Designing a minibinder against a CENP-V/GFA domain-containing protein

The target is a CENP-V/GFA domain-containing protein from Pseudomonadota. Its binding site is made mostly of strands and loops, including a stretch near the C-terminus. All structures here are computed, and every change in binding is a prediction, with no measurement behind it.

Target sequence: MSEKYFATGQCLCGKISYTIFAPPRVMSQCHCDDCRKATGTGHASNAFFKQQDVQIIGEPRSYDSVADSGSIVTRYFCPVCGSLLFGALGGIKNVLAVAVGSLDDSSWFKPSVIVYNKRKPHWDFMDPDIPTYAEMPPSVVKK

Starting binder, 63 residues: QRVFTPEEIAEILEALLKENGNPKAAYEQLMKLLREQGGDDDEDAFFDANPEVFQMLVFYFFH

Predicted complex (target, then binder):
């Protein structure tokens, strides 16, 4: 049996693992308060995939929070070791964010945008060449 | 076959958010409008063809 895949990852204890069968749609980093508290560091690094492209083995546990937009964000973690693994958005079907730190090989991760830079801790140095916004990317259309 | 610019999508989404006050409802109306203007019925195919639209929506909903 030969099955081509794009990436694999797992939690710290290995009880939850996943295989991803296609490249991500979006790669980003965020310094908002929720992302910092959920990750325990200065920013989240996420790659966003089609849910259908991610095969999960094991039983992640979830926690729902309300984002500033009013949307429900569901974060999935290992209940044994605490590793944060995935995020889902309550308004968009077939989307799964994968916490890049849980990947076995993240060398392909090239975020196209950094958001909520106004919440960045001074000690959290980021790549200056990545487009960075204080909150969300601004509209380029003048009103 | 019309492809909305990121600016046009942002204007439409902002208007829908103001009208509905609910990001989920605004997203659903945006997707309906985009499909009517020449989009594929398949939401995944639409996002694959318009990655910048997907990026904008993720930003509005995730944050």
């Amino acid at each position: 049996m030969s099955e081509k895949y794009f990436a694999t990852g797992q939690c710290l204890c290995g009880k939850i693992s996943y295989t991803i069968f296609a490249p991500p749609r979006v790669m980003s980093q965020c310094h908002c308060d929720d992302c910092r508290k959920a990750t325990g560091t200065g920013h989240a690094s996420n790659a966003f995939f089609k849910q259908q492209d991610v095969q999960i083995i094991g039983e992640p546990r979830s926690y729902d929070s309300v984002a500033d937009s009013g949307s429900i964000v569901t974060r999935y973690f290992c209940p044994v070791c605490g590793s944060l693994l995935f995020g889902a958005l309550g308004g968009i079907k077939n989307v799964l964010a994968v916490a890049v730190g849980s990947l076995d090989d993240s060398s392909w991760f090239k975020p196209s945008v950094i958001v909520y830079n106004k919440r960045k801790p001074h000690w959290d140095f980021m790549d200056p060449d990545i487009p960075t916004y204080a909150e969300m990317p601004p509209s380029v259309v003048k009103k | 076959q019309r492809v909305f610019t990121p600016e046009e999508i942002a204007e439409i989404l902002e208007a829908l958010l103001k009208e509905n006050g609910n990001p989920k409802a605004a997203y659903e109306q945006l997707m309906k409008l985009l499909r009517e203007q020449g989009g594929d019925d398949d939401e995944d195919a639409f996002f694959d063809a318009n990655p910048e639209v997907f990026q904008m929506l993720v930003f509005y909903f995730f944050h």

The first mutant is A10L/E11V in binder helix 1 with F62M in helix 4. The starting design cannot be placed reliably on the target, so the old residues have no known contacts. The mutant is a better predicted binder and becomes the working design. L10 rests on target V141, V11 grazes V140, and M62 lies against target F48 and L89. Each pairing is hydrophobic, which may help, but none can be credited separately.

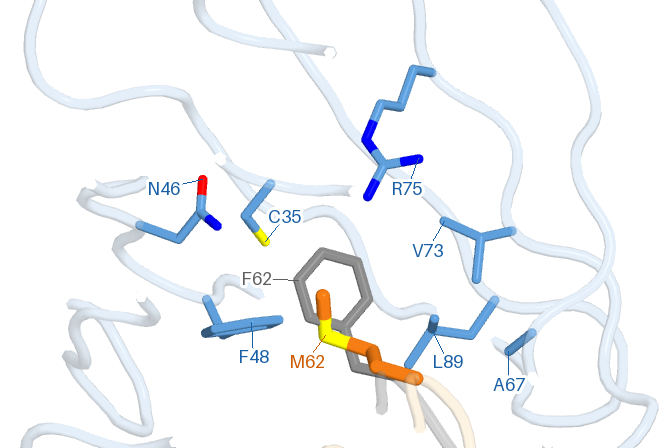
F62M near target F48, A67, V73 and L89, with the old side chain gray, the new one orange and target residues blue. Each close-up shows one of several predicted models, with close polar atoms joined by dashes; the text goes by what most predictions agree on, which may be fewer bonds.

In E14D/F54D/V58F, binder E14 starts out hydrogen-bonded to target S139, F54 covers target R25, V26, F48 and V95, and V58 meets F48 and L89. This is a far poorer predicted binder, and it is dropped. It has no reliable placement. Plausibly, aspartate puts a charge against a hydrophobic patch while phenylalanine crowds position 58.

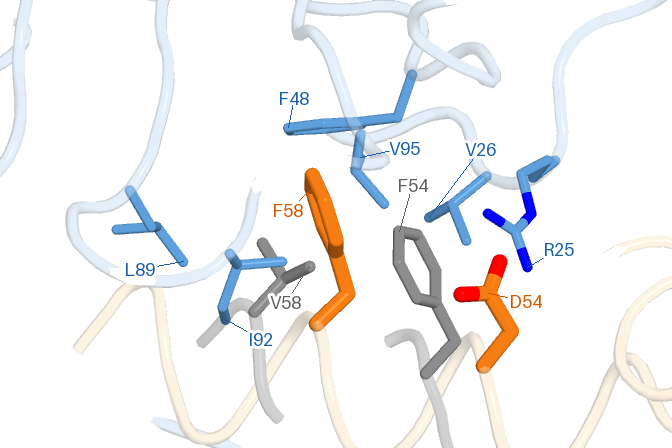
F54D and V58F with target R25, V26, F48, L89 and V95.

D48F/V58H/F61A replaces binder D48, which forms salt bridges with target R25 and K50, along with V58 and F61. The latter touches target S71 and the L89 to I92 stretch. The result, a far poorer predicted binder with no dependable binding position, is discarded. Lost charge pairing, a polar ring beside target L89 and the missing phenyl ring could each contribute.

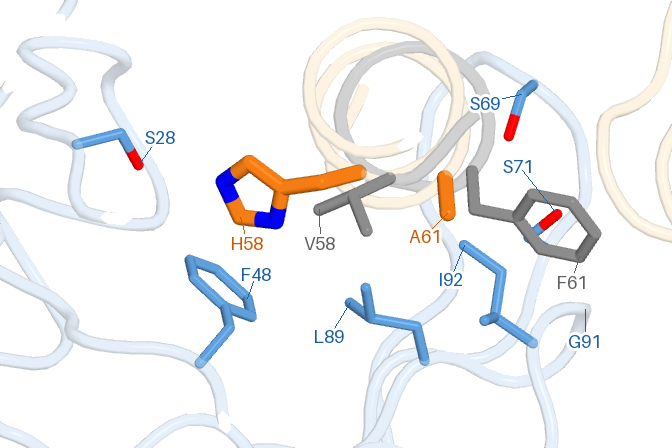
F61A and V58H with target F48, S71, L89, G91 and I92.

Q55M/M56R/V58I lies within helix 4, where Q55 contacts target V26, M56 contacts P137, and V58 contacts F48 and L89. It is a better predicted binder and takes over as the working design. M55 reaches both V26 and V113, R56 keeps P137 and adds a hydrogen bond to the P138 backbone, and I58 retains valine's partners. Wider nonpolar coverage and the added bond are both possible reasons.

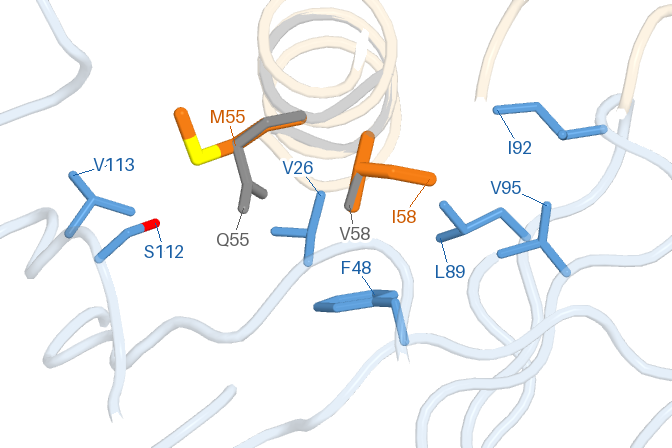
Q55M and V58I with target V26, F48, L89 and V113.

Next is E14F/F47R/P51A. Binder E14 hydrogen-bonds to target S139 and the backbone of V140 and V141, F47 leans on target R25, and P51 skims R25 and V26. A far poorer predicted binder results, and it is rejected. No trustworthy complex emerges. Phenylalanine cannot make glutamate's hydrogen bonds, and R47 may repel target R25.

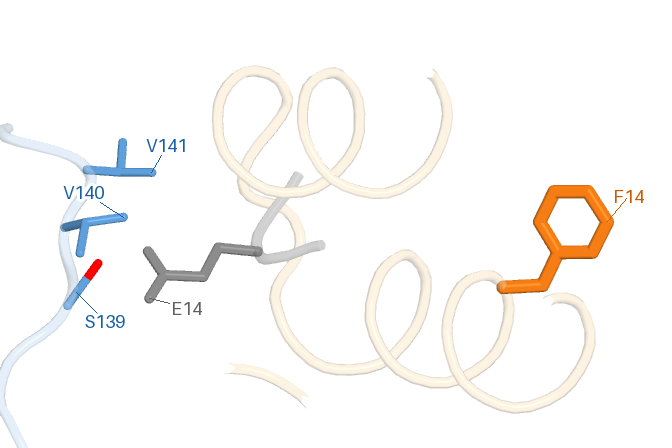
E14F, laid onto the earlier design's pose, with target S139, V140 and V141.

E14Q/K24E/F54L alters the same glutamate, binder K24 beside target G91, and F54 over target R25, V26, F48 and V95. This mutant is a poorer predicted binder and is set aside. E24 still meets G91, and L54 trades target F48 for I92. Q14 only brushes S139 and makes none of the hydrogen bonds, suggesting that a neutral amide holds this loop less well than a carboxylate.

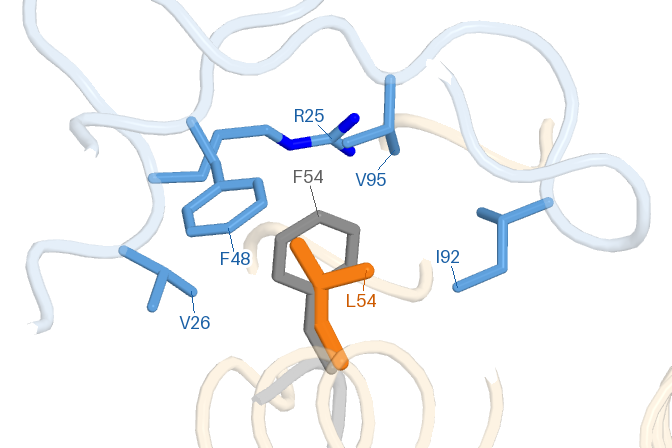
F54L with target R25, V26, F48, I92 and V95.

K24R/F59L changes the lysine at target G91 and binder F59, which spans target S28, V113, V115, M136 and P137. It is an equally good predicted binder, more or less, so the working design stays. R24 keeps G91, while L59 keeps only V115, M136 and P137. Binder M55 picks up S28 and H63 picks up M136, perhaps making up for the smaller side chain.

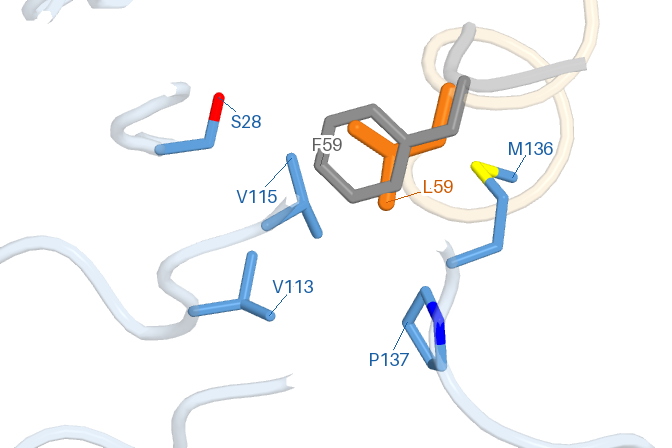
F59L with target S28, V113, V115, M136 and P137.

In P51E/M62I, the proline has only slight contact with target R25 and V26, and the methionine sits against target F48 and L89. The pair gives a poorer predicted binder and is not kept. E51 forms no salt bridge with R25, and I62 touches L89 but loses F48. The branched isoleucine probably lacks methionine's reach.

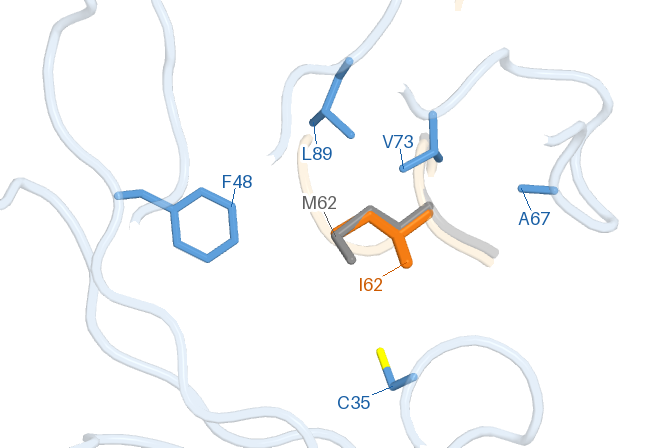
M62I with target F48, A67, V73 and L89.

P23S/Y27N falls in helix 2, where P23 rests on target S69 and Y27 grazes G91. It is a poorer predicted binder, leaving the working design unchanged. N27 gains a hydrogen bond to the G91 backbone, but S23 only skims S69 and S71, and binder F47 leaves target R25. The new bond apparently does not offset the looser fit.

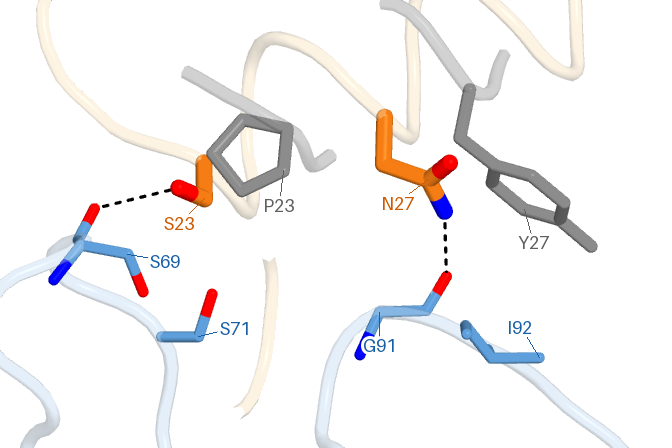
P23S and Y27N with target S69, S71 and G91.

F54L/F59L combines two mutations tried in other company. Binder F54 covers target R25, V26, F48 and V95, and F59 spans the patch around V115 and M136. Together they make a better predicted binder, the new working design. L54 retains only R25, and L59 retains V115, M136 and P137. Meanwhile binder M55 gains target M27 and S28, and I58 gains V95, so smaller side chains may let helix 4 settle differently. This also suggests that F54L was not the main problem in E14Q/K24E/F54L.

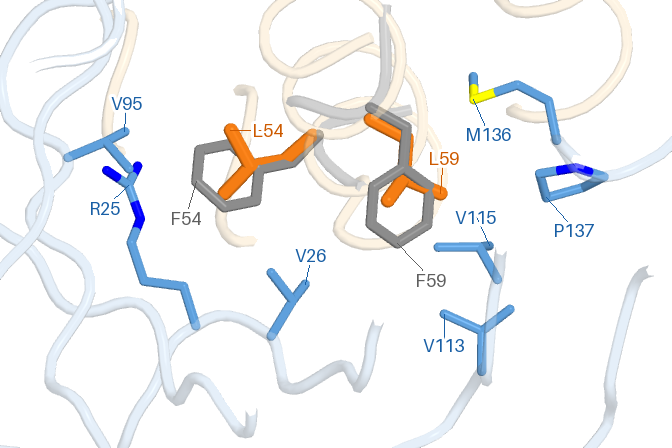
F54L and F59L with target R25, V95, V115, M136 and P137.

D40V/F47L changes a binder loop residue with no lasting target contact and a helix 3 residue that now only brushes target R25. This is a better predicted binder, and both mutations are carried forward. V40 stays clear of the target and L47 still only brushes R25, so the contacts do not explain the gain.

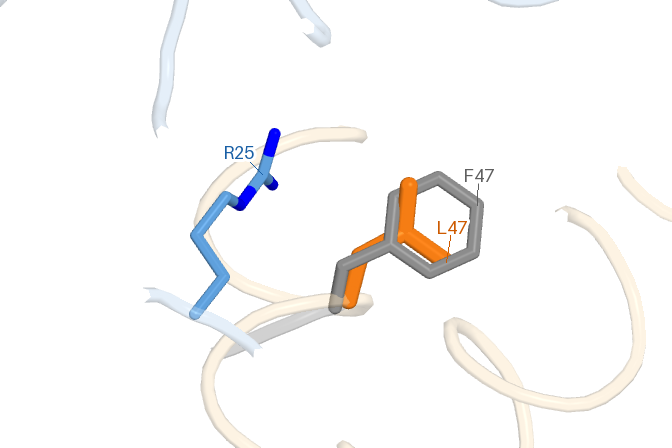
F47L with target R25.

In V11R/Y27R/D44E, binder V11 lies on target V141 and Y27 skims G91. Binder D44 forms a salt bridge with target R25, touches K50 and hydrogen-bonds to N94. The mutant is a far poorer predicted binder and is abandoned. E44 keeps the salt bridge but loses K50 and N94, and R27 hardly meets G91. R11 only grazes V140, while nearby E14 loses its bonds to S139 and V140. Weakening two separate attachment points likely accounts for the drop.

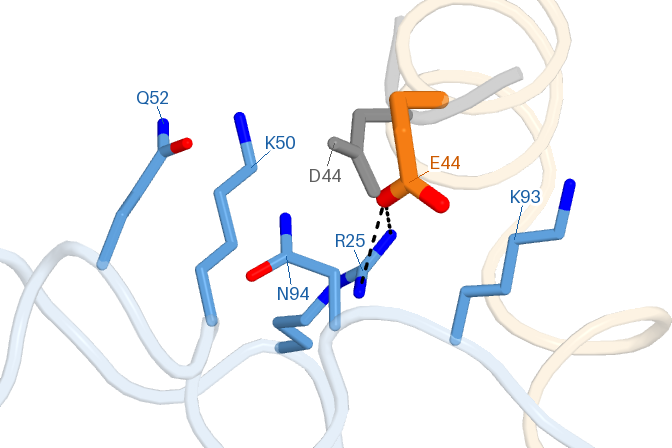
D44E with target R25, K50 and N94.

Y27D/D44S/M62A revisits Y27 and D44, with those same contacts, and M62 against target F48 and L89. The outcome is a far poorer predicted binder, which is not retained. D27 remains marginal at G91, S44 loses R25 and N94, and A62 makes only faint contact with target A67, V73 and L89. A missing salt bridge and an underfilled hydrophobic pocket are the probable costs.

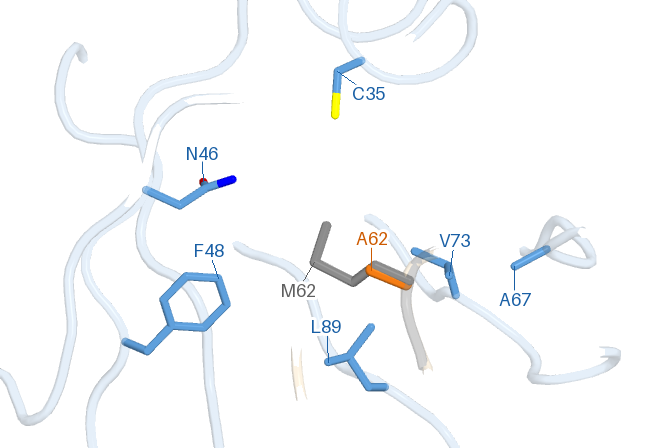
M62A with target F48, A67, V73 and L89.

E28Q/K32R/P51L alters two helix 2 residues with no steady target contact, plus the proline that skims target R25 and V26. It is a far poorer predicted binder, and the working design stands. Q28 and R32 stay off the target, while L51 presses against R25 and K50. Binder E14 loses its bond to target V141, and M55 loses M27. Replacing proline may shift helix 4, though these contacts hardly explain so large a loss.

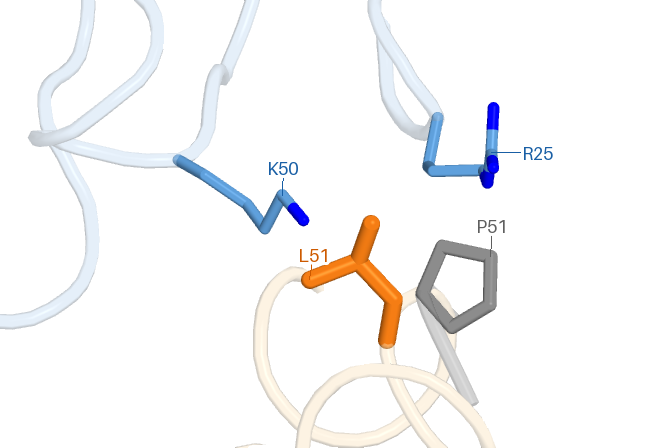
P51L with target R25 and K50, the old binder laid onto the new pose.

E7D/K24E/P51L changes that proline along with binder E7, which has no persistent target contact, and K24 at target G91. This poorer predicted binder is passed over. D7 stays off the target, E24 keeps G91, and L51 leans on R25. Binder M55 loses target M27 and S28, and F61 loses its backbone hydrogen bond to S71, again consistent with a disturbed helix 4.

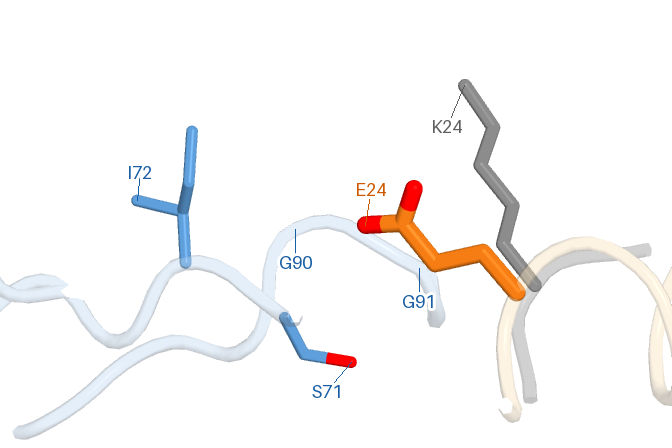
K24E with target S71, G90 and G91.

K18R/K24E/D42S pairs the same change beside target G91 with mutations at two binder positions that lack stable target contacts. As a predicted binder it is about level with the working design, which stays. R18 and S42 remain away from the target, and E24 still touches G91. Position 24 seems to tolerate either charge, making K24E an unlikely main cause of the earlier losses.

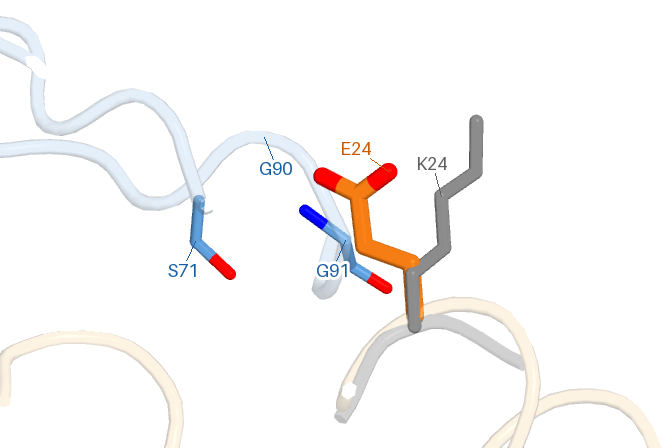
K24E with target S71, G90 and G91.

The best design overall is the working design reached with D40V/F47L, which also carries A10L/E11V/F62M, Q55M/M56R/V58I and F54L/F59L. It is a far better predicted binder than the start, and its interface is modelled with confidence.

Final binder: QRVFTPEEILVILEALLKENGNPKAAYEQLMKLLREQGGVDDEDAFLDANPEVLMRLILYFMH

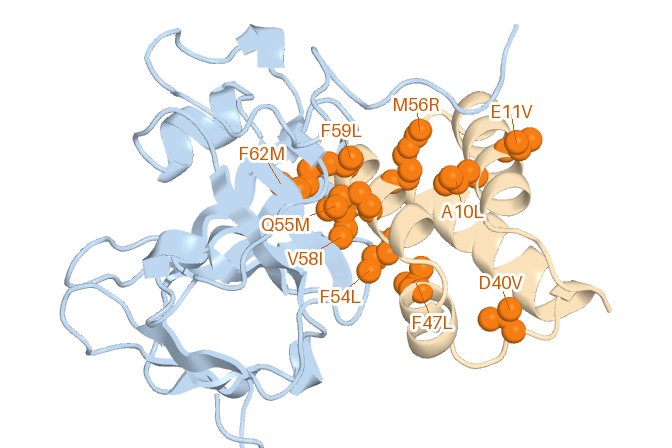
The final complex, with the target pale blue, the binder pale orange and side chains that differ from the start as orange spheres.

The predictions favor a hydrophobic helix 4 across the target's strands, although no mutation was tested alone. That means leucine at binder 54 by target R25 and V26, methionine at 55 reaching V26 and V113, and leucine at 59 on V115, M136 and P137. Isoleucine at 58, phenylalanine at 61 and methionine at 62 surround target L89. Binder R56 bonds to the target P138 backbone, while the backbones of Y60, F61 and H63 bond to S69.

Around this core, the predictions favor aspartates at binder 44 and 48 facing target R25 and K50, and glutamate at 14 holding S139 to V141, with small to medium aliphatic residues at 10 and 11. Position 24 appears permissive. They disfavor replacing those three acidic residues, even conservatively at 14 or 44, as well as a charge at 54, a ring at 58, or a shorter side chain at 61 or 62. The prolines at 23 and 51 also look worth keeping, since every mutant lacking either is a poorer predicted binder.